# Fitting a minibinder to a Prevotellaceae mobilization protein

The surface this binder covers is mostly one helical face of a Prevotellaceae mobilization protein, with aromatic and aliphatic side chains in the middle and charged ones around the rim. An 86-residue minibinder lays its second and third helices across it. Every structure here is predicted, and every effect comes from a computed assessment of the interface, not from measurement.

Target: MMEARLQMEDLCRKIGFTVEQIGVLLTGKVLNFSGSLYSEEHRRKFNVENAEIKVFSDSTKPNQLFLYINRQPIIEWFKEQWNISKDRRTLNPKINKEEKI

Starting binder: SRKRRIIREQLAELREILRQLERLERRASGELRNLARRAISVLRTVISDVEDFLDSDDDSDADKDEMINMLAMAITVFRNVIPIIQ

The two are predicted to dock like this:
């Protein structure tokens, strides 16, 4: 659990949570808060605005936490960020290369 | 290059996480098994995409920096899934 908590802290810091918000997330309380998670540059990059963060436990595994970002499970949120990043890498270089003739 | 070596190290870490998730998925049931399956599916796509990236010689420094950042995020996300399923 300590290793997973540290990894979650790192993710939260990368998307712009404060130390206090990270502390609340790690204690397993349900949070709704609004506001910018990142600077405007980071919001464009990660498509995260006014994040709604919910942390709760499964009643059958009370020492485990679930994290939601913007009403998505964290895995679905990450998949979206991955595809956005992938599209930037694959489309822009290919377009530029196709213009070479 | 140093950045490509970092990416290879991150890829090896993701492969280890994938093996752990596959073991957990076999033991899990119900919603936890569904979570494991979803994590495995996304992680396999990430790994395949990183392998394709490393097989290409068309990477800029900016593309490598973006990949390093995204893989650090991937490692964090998928390591956090493991204790949720256990």

Each step makes several changes to the baseline, the best design so far. Changes always refer to the binder.

## The charged rim

Problem: Step 1 makes D49E, E66Q and A72L. Binder Asp49 hydrogen-bonds to target Trp82 and pairs with Lys86, binder Glu66 engages target Ser85 and Arg88, and Ala72 has no steady partner. How does this variant stack up against the baseline?

Solution: Far behind in predicted binding, with no reliable placement on the target. Lengthening one acid and neutralizing another may disrupt the rim's salt bridges.

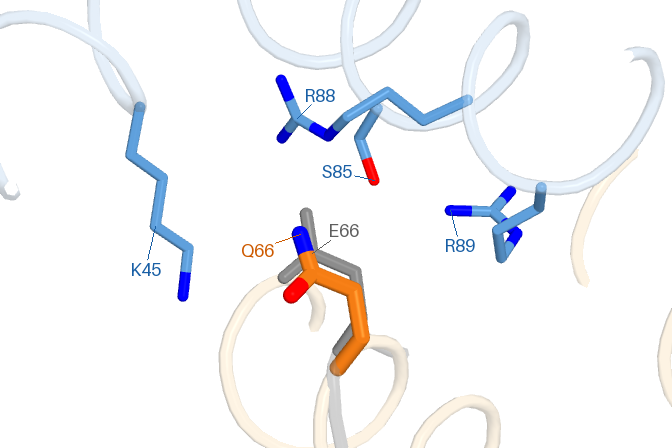
The E66Q site with target Ser85, Arg88 and Arg89; close-ups show old side chains in gray, new ones in orange and target residues in blue. Only one of the repeated predictions is pictured each time, with dashes for its possible hydrogen bonds; the text counts only contacts that most of the models share.

Problem: Step 2 tries D58W, E66D and A72D. Of the old residues, only Glu66 steadily touches the target, at Ser85 and Arg88. Is stronger binding predicted?

Solution: No, it appears comparable, and the baseline stays. Binder Asp66 keeps the hydrogen bond to target Ser85 and pairs with Arg89 instead, while binder Trp58 meets target Thr90. With several arginines nearby, a shorter acid can apparently still find a partner.

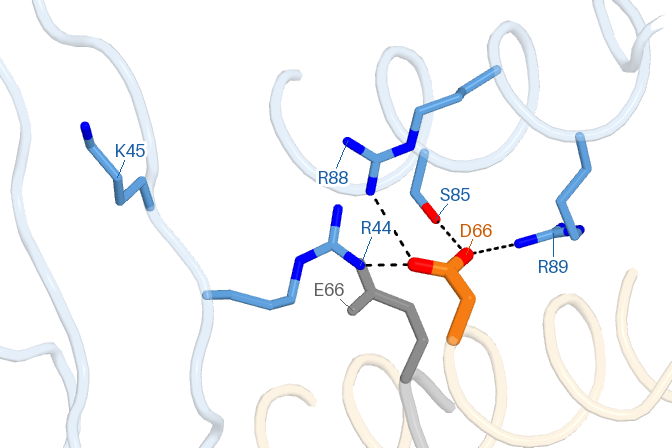
E66D among target Arg44, Ser85, Arg88 and Arg89.

## The hydrophobic middle and its borders

Problem: Step 3 combines M73S, F78Y and R79A. Binder Met73 rests against target Phe46, Trp77 and Phe78, the binder's Phe78 meets the target's Phe78, and Arg79 has no lasting contact. What is the expected effect?

Solution: It probably underperforms the baseline by a wide margin, and no dependable complex emerges. Serine gives up methionine's nonpolar reach and tyrosine adds a hydroxyl to an oily patch; either could hurt.

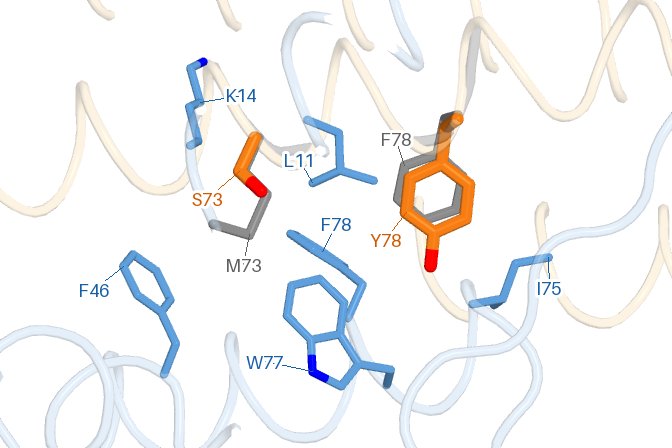
M73S and F78Y with target Phe46, Ile75, Trp77 and Phe78.

Problem: Step 4 brings E66W, V77N and F78L. Binder Glu66 holds target Ser85 and Arg88, binder Val77 touches target Ile74 and Phe78, and binder Phe78 meets that same ring. How does the variant compare?

Solution: It is predicted to fall far behind, and its position is uncertain. Losing the acid, making a core residue polar and removing an aromatic ring are all plausible causes.

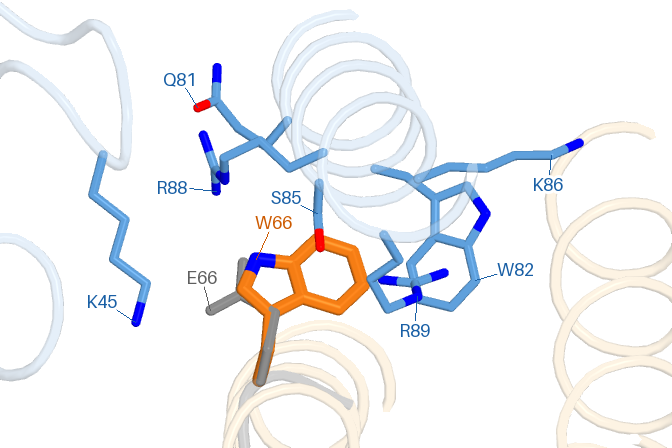
The E66W site with target Trp82, Ser85, Arg88 and Arg89.

Problem: Step 5 makes A74R, R79L and N80A. Binder Ala74 sits against target Phe78, while Arg79 and Asn80 lack steady partners. Should it bind more strongly?

Solution: No, predicted binding is much weaker, without a credible docking. A long, charged arginine probably fits poorly where alanine tucks against a ring, though its effect is not isolated.

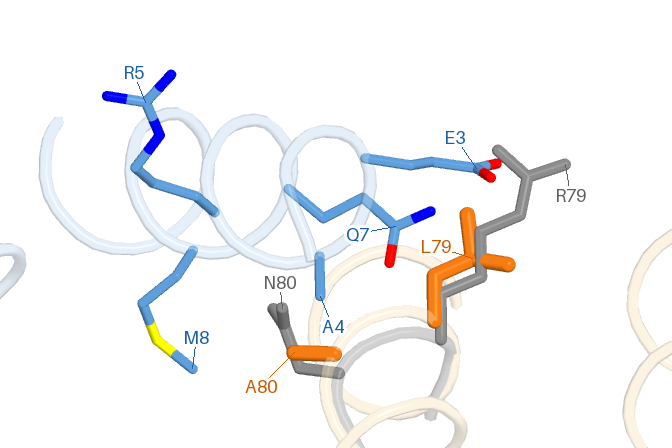
N80A and R79L near target Ala4, Gln7 and Met8.

Problem: Step 6 tests R38L, E66A and L71A. Binder Arg38 forms a salt bridge with target Glu76, Glu66 forms one with target Arg88, and Leu71 leans on target Trp82. What does the prediction make of this?

Solution: It probably does far worse than the baseline, with no clear binding arrangement. The new side chains cannot pair charges, which may loosen both ends of the interface.

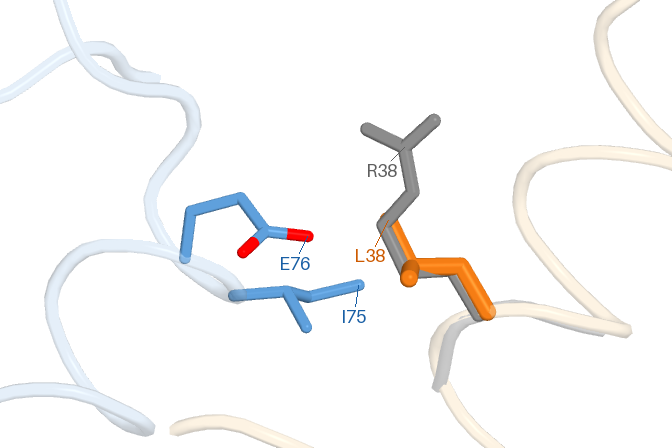
The R38L site beside target Ile75 and Glu76.

## Along the third helix

Problem: Step 7 introduces L71T, V77I and N80F. Binder Leu71 touches target Trp82, Val77 touches target Ile74 and Phe78, and Asn80 has no regular contact. Where does this variant stand?

Solution: Ahead in predicted binding, so it becomes the baseline. The binder shifts, and its Phe80 reaches target Leu11. Ile77 keeps valine's partners, while Thr71 only grazes target Trp82. Extra hydrophobic coverage probably helps, although the changes share the credit.

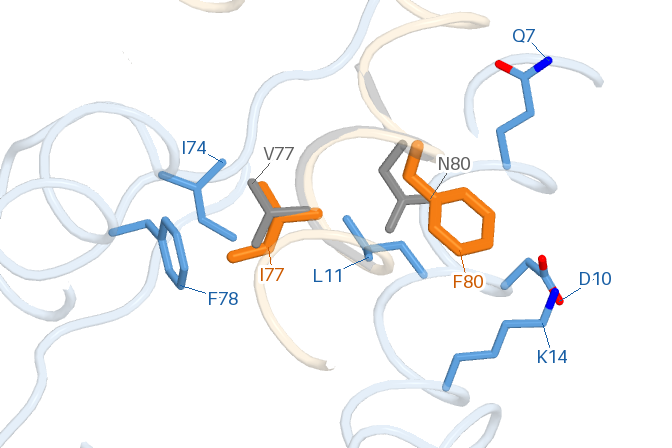
N80F and V77I with target Gln7, Leu11, Ile74 and Phe78.

Problem: Step 8 makes M70Y, F78L and R79Y. Binder Met70 nestles among target Phe46, Phe78, Gln81, Trp82 and Ser85. Binder Phe78 touches target Ile75 and Phe78, and Arg79 now pairs with target Glu41. Is tighter binding expected?

Solution: No, it appears much weaker, and the model cannot settle on a pose. Rigid tyrosine may not fit where flexible methionine does, and a ring and a salt bridge are given up too.

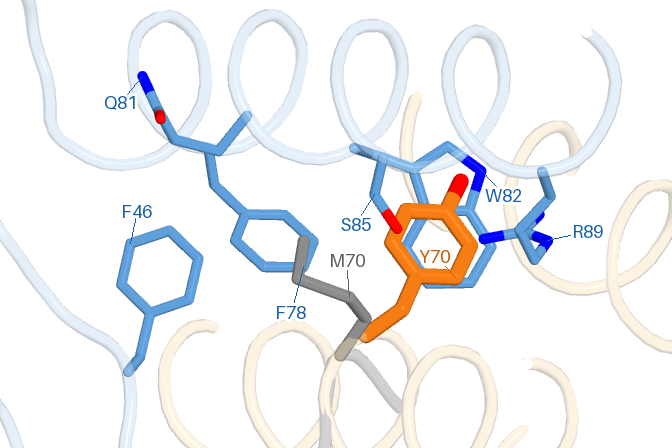
The M70Y site among target Phe46, Phe78, Gln81 and Trp82.

Problem: Step 9 tries D63V, E66Q and R79E. Binder Asp63 lies against target Arg89, Glu66 engages target Ser85 and Arg88, and Arg79 pairs with target Glu41. How is binding likely to respond?

Solution: It probably falls well short of the baseline. Binder Gln66 keeps the hydrogen bond to target Ser85, but the salt bridges at 66 and 79 vanish. The pose shifts, and binder Arg38 loses target Glu76 as well. Hydrogen bonding alone seems a poor substitute for charge pairing.

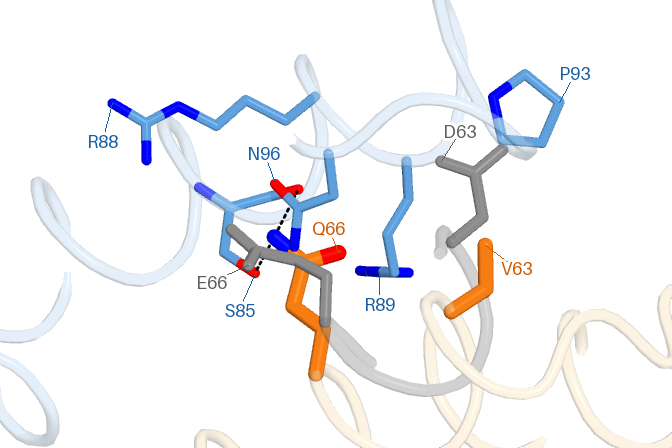
E66Q and D63V near target Ser85, Arg88 and Arg89.

## Where the two helices end

Problem: Step 10 combines L35R, D63A and P83S. Binder Leu35 brushes target Phe66 and Ile75, Asp63 touches target Arg89, and Pro83 touches target Gln7. How does this one measure up?

Solution: It comes out ahead in the prediction and becomes the baseline. Binder Arg35 lies against target Phe66, Ser83 hydrogen-bonds to target Gln7, and Ala63 hardly reaches Arg89. Binder Glu66 gains a salt bridge with target Arg44. Replacing proline may also steady the helix, but no single cause is established.

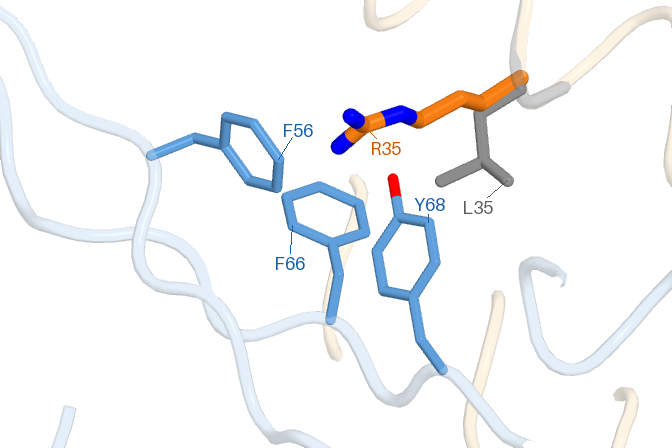
L35R beside target Phe56, Phe66 and Tyr68.

Problem: Step 11 makes R35L, I84V and I85F. Binder Arg35 and Ile84 both touch target Phe66, while Ile85 has no steady contact. Is the variant predicted to bind more strongly?

Solution: Yes, it appears to, and all three changes carry forward. The restored Leu35 contacts target Phe56 and Phe66, Val84 touches target Gln64 and Phe66, and binder Glu31 and Leu32 also settle onto Phe56. Better covering of these rings probably helps, and leucine's return suggests arginine was not essential to the previous gain. Binder Phe85 finds no steady partner.

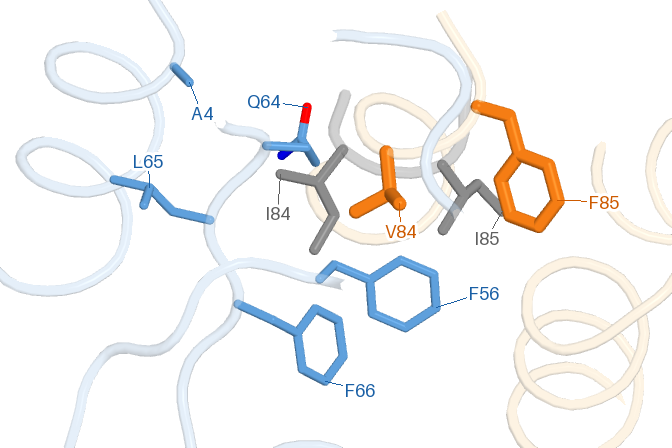
I84V and I85F with target Phe56, Gln64 and Phe66.

## The flanks of the interface

Problem: Step 12 brings L32Y, D58F and E66Q. Binder Leu32 rests on target Phe56 and Asp58, the binder's own Asp58 has no steady partner, and Glu66 engages target Arg44, Ser85 and Arg89. What effect is expected?

Solution: It probably does far worse than the baseline, and no trustworthy pose appears. Neutralizing position 66 is again a suspect, and tyrosine may crowd position 32.

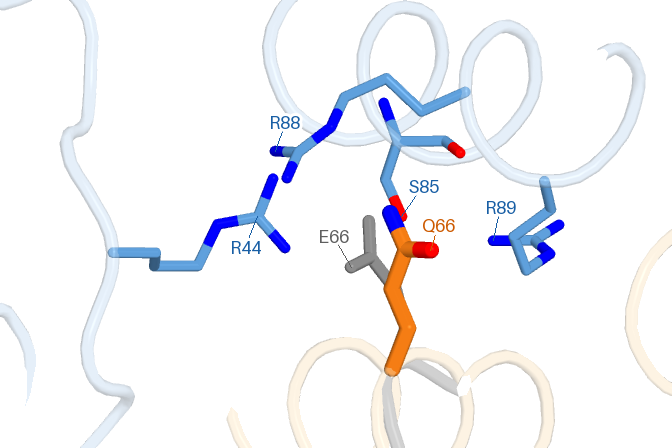
The E66Q site with target Arg44, Ser85, Arg88 and Arg89.

Problem: Step 13 tests E66I, M73T and F80L. Binder Glu66 pairs with target Arg44. Met73 touches target Ile15, His42, Phe46 and Phe78, and Phe80 touches target Gln7, Met8, Leu11 and Phe66. How does it fare against the baseline?

Solution: Far behind in predicted binding, with its placement unresolved. Smaller side chains probably underfill both hydrophobic sites, on top of the lost acid.

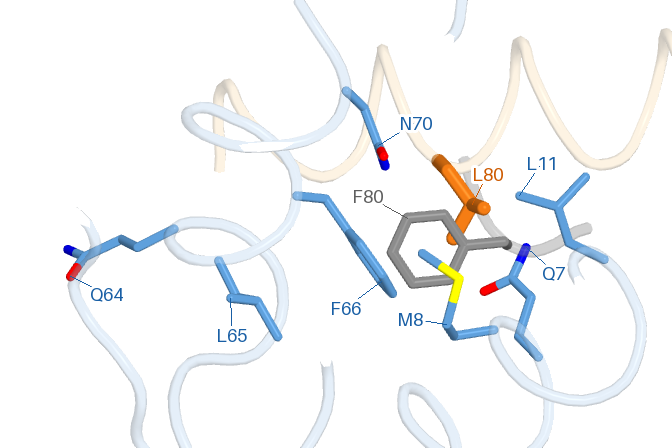
F80L among target Gln7, Met8, Leu11 and Phe66.

Problem: Step 14 makes L32D, E66I and F85L. Binder Leu32 covers target Phe56 and Asp58, Glu66 engages target Arg44, Ser85 and Arg89, and Phe85 has no regular partner. Does predicted binding strengthen?

Solution: No, it appears much weaker. Binder Asp32 pairs with target Lys61, but the pose shifts and binder Glu31 and Leu35 leave target Phe56. Ile66 keeps only a contact with target Arg89. The new salt bridge apparently cannot repay these losses.

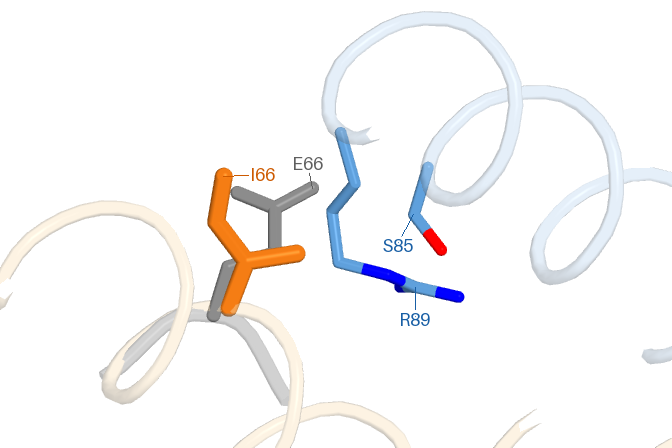
E66I beside target Ser85 and Arg89.

Problem: Step 15 tries A39N, V42L and D59E. Binder Ala39 skims target Ile75, Val42 sits against target Ile75 and Lys79, and Asp59 has no lasting contact. What is the likely result?

Solution: It probably underperforms the baseline. The changed residues keep their partners, yet the binder moves, and its Glu31 and Leu32 lose target Phe56. Added bulk at 39 or 42 may nudge the second helix aside.

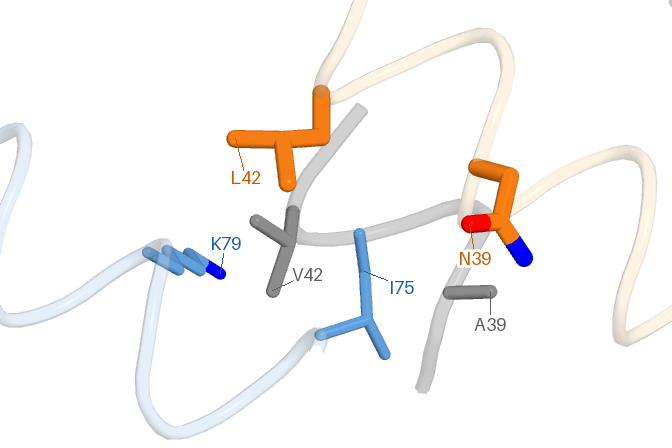
V42L and A39N beside target Ile75 and Lys79.

Problem: Step 16 combines E31K, L32M and A63G. Binder Glu31 and Leu32 touch target Phe56 and Asp58, Glu31 also makes a backbone hydrogen bond with Asp58, and Ala63 just reaches target Arg89. How does the variant compare?

Solution: Roughly level in predicted binding, so the baseline stays. Binder Met32 still covers target Phe56, while Lys31 only brushes it and loses the hydrogen bond. Keeping a flexible, nonpolar side chain on that ring may be enough.

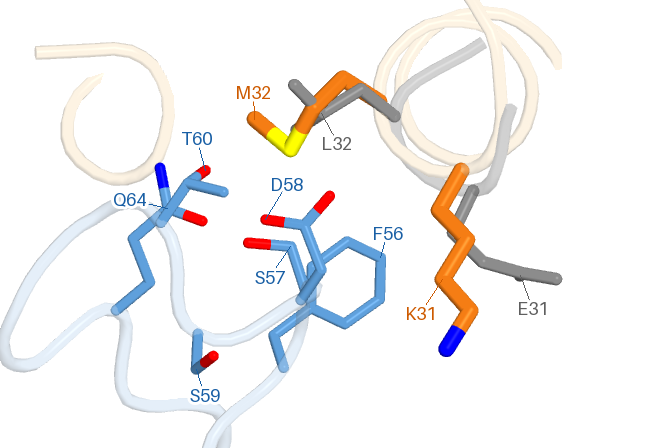
L32M and E31K near target Phe56, Ser57 and Asp58.

## The whole interface

The best design comes from step 11 and carries D63A, L71T, V77I, N80F, P83S, I84V and I85F. Its interface is confidently modelled, and its predicted binding is far better than the starting binder's.

Final binder: SRKRRIIREQLAELREILRQLERLERRASGELRNLARRAISVLRTVISDVEDFLDSDDDSDAAKDEMINMTAMAITIFRFVISVFQ

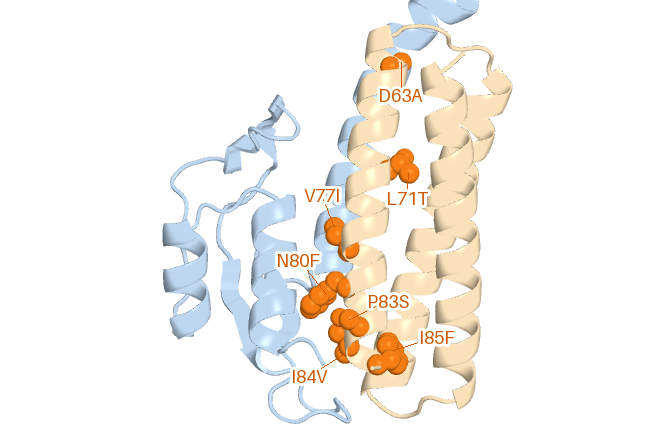
The final complex, with the target pale blue, the binder pale orange and side chains that differ from the start as orange spheres.

Because changes come in groups, single-position preferences are inferences. The predictions favor a nonpolar core around target Phe78 and Trp82: flexible methionines at binder 70 and 73, small alanine at 74, isoleucine at 77 and the original phenylalanine at 78. They favor extending that coverage with binder Phe80 against target Leu11, and with aliphatic residues at 32, 35 and 84 over target Phe56 and Phe66.

At the rim, they favor an acid at binder 66 facing the target's arginines, since every variant without one falls far behind. Binder Asp49 against target Lys86, Arg38 against target Glu76, and Arg79 also look worth keeping, while position 63 tolerates alanine or glycine. The predictions disfavor neutralizing these charges, putting polar side chains at 73, 74 or 77, shrinking the rings at 78 or 80, and adding bulk beside target Ile75.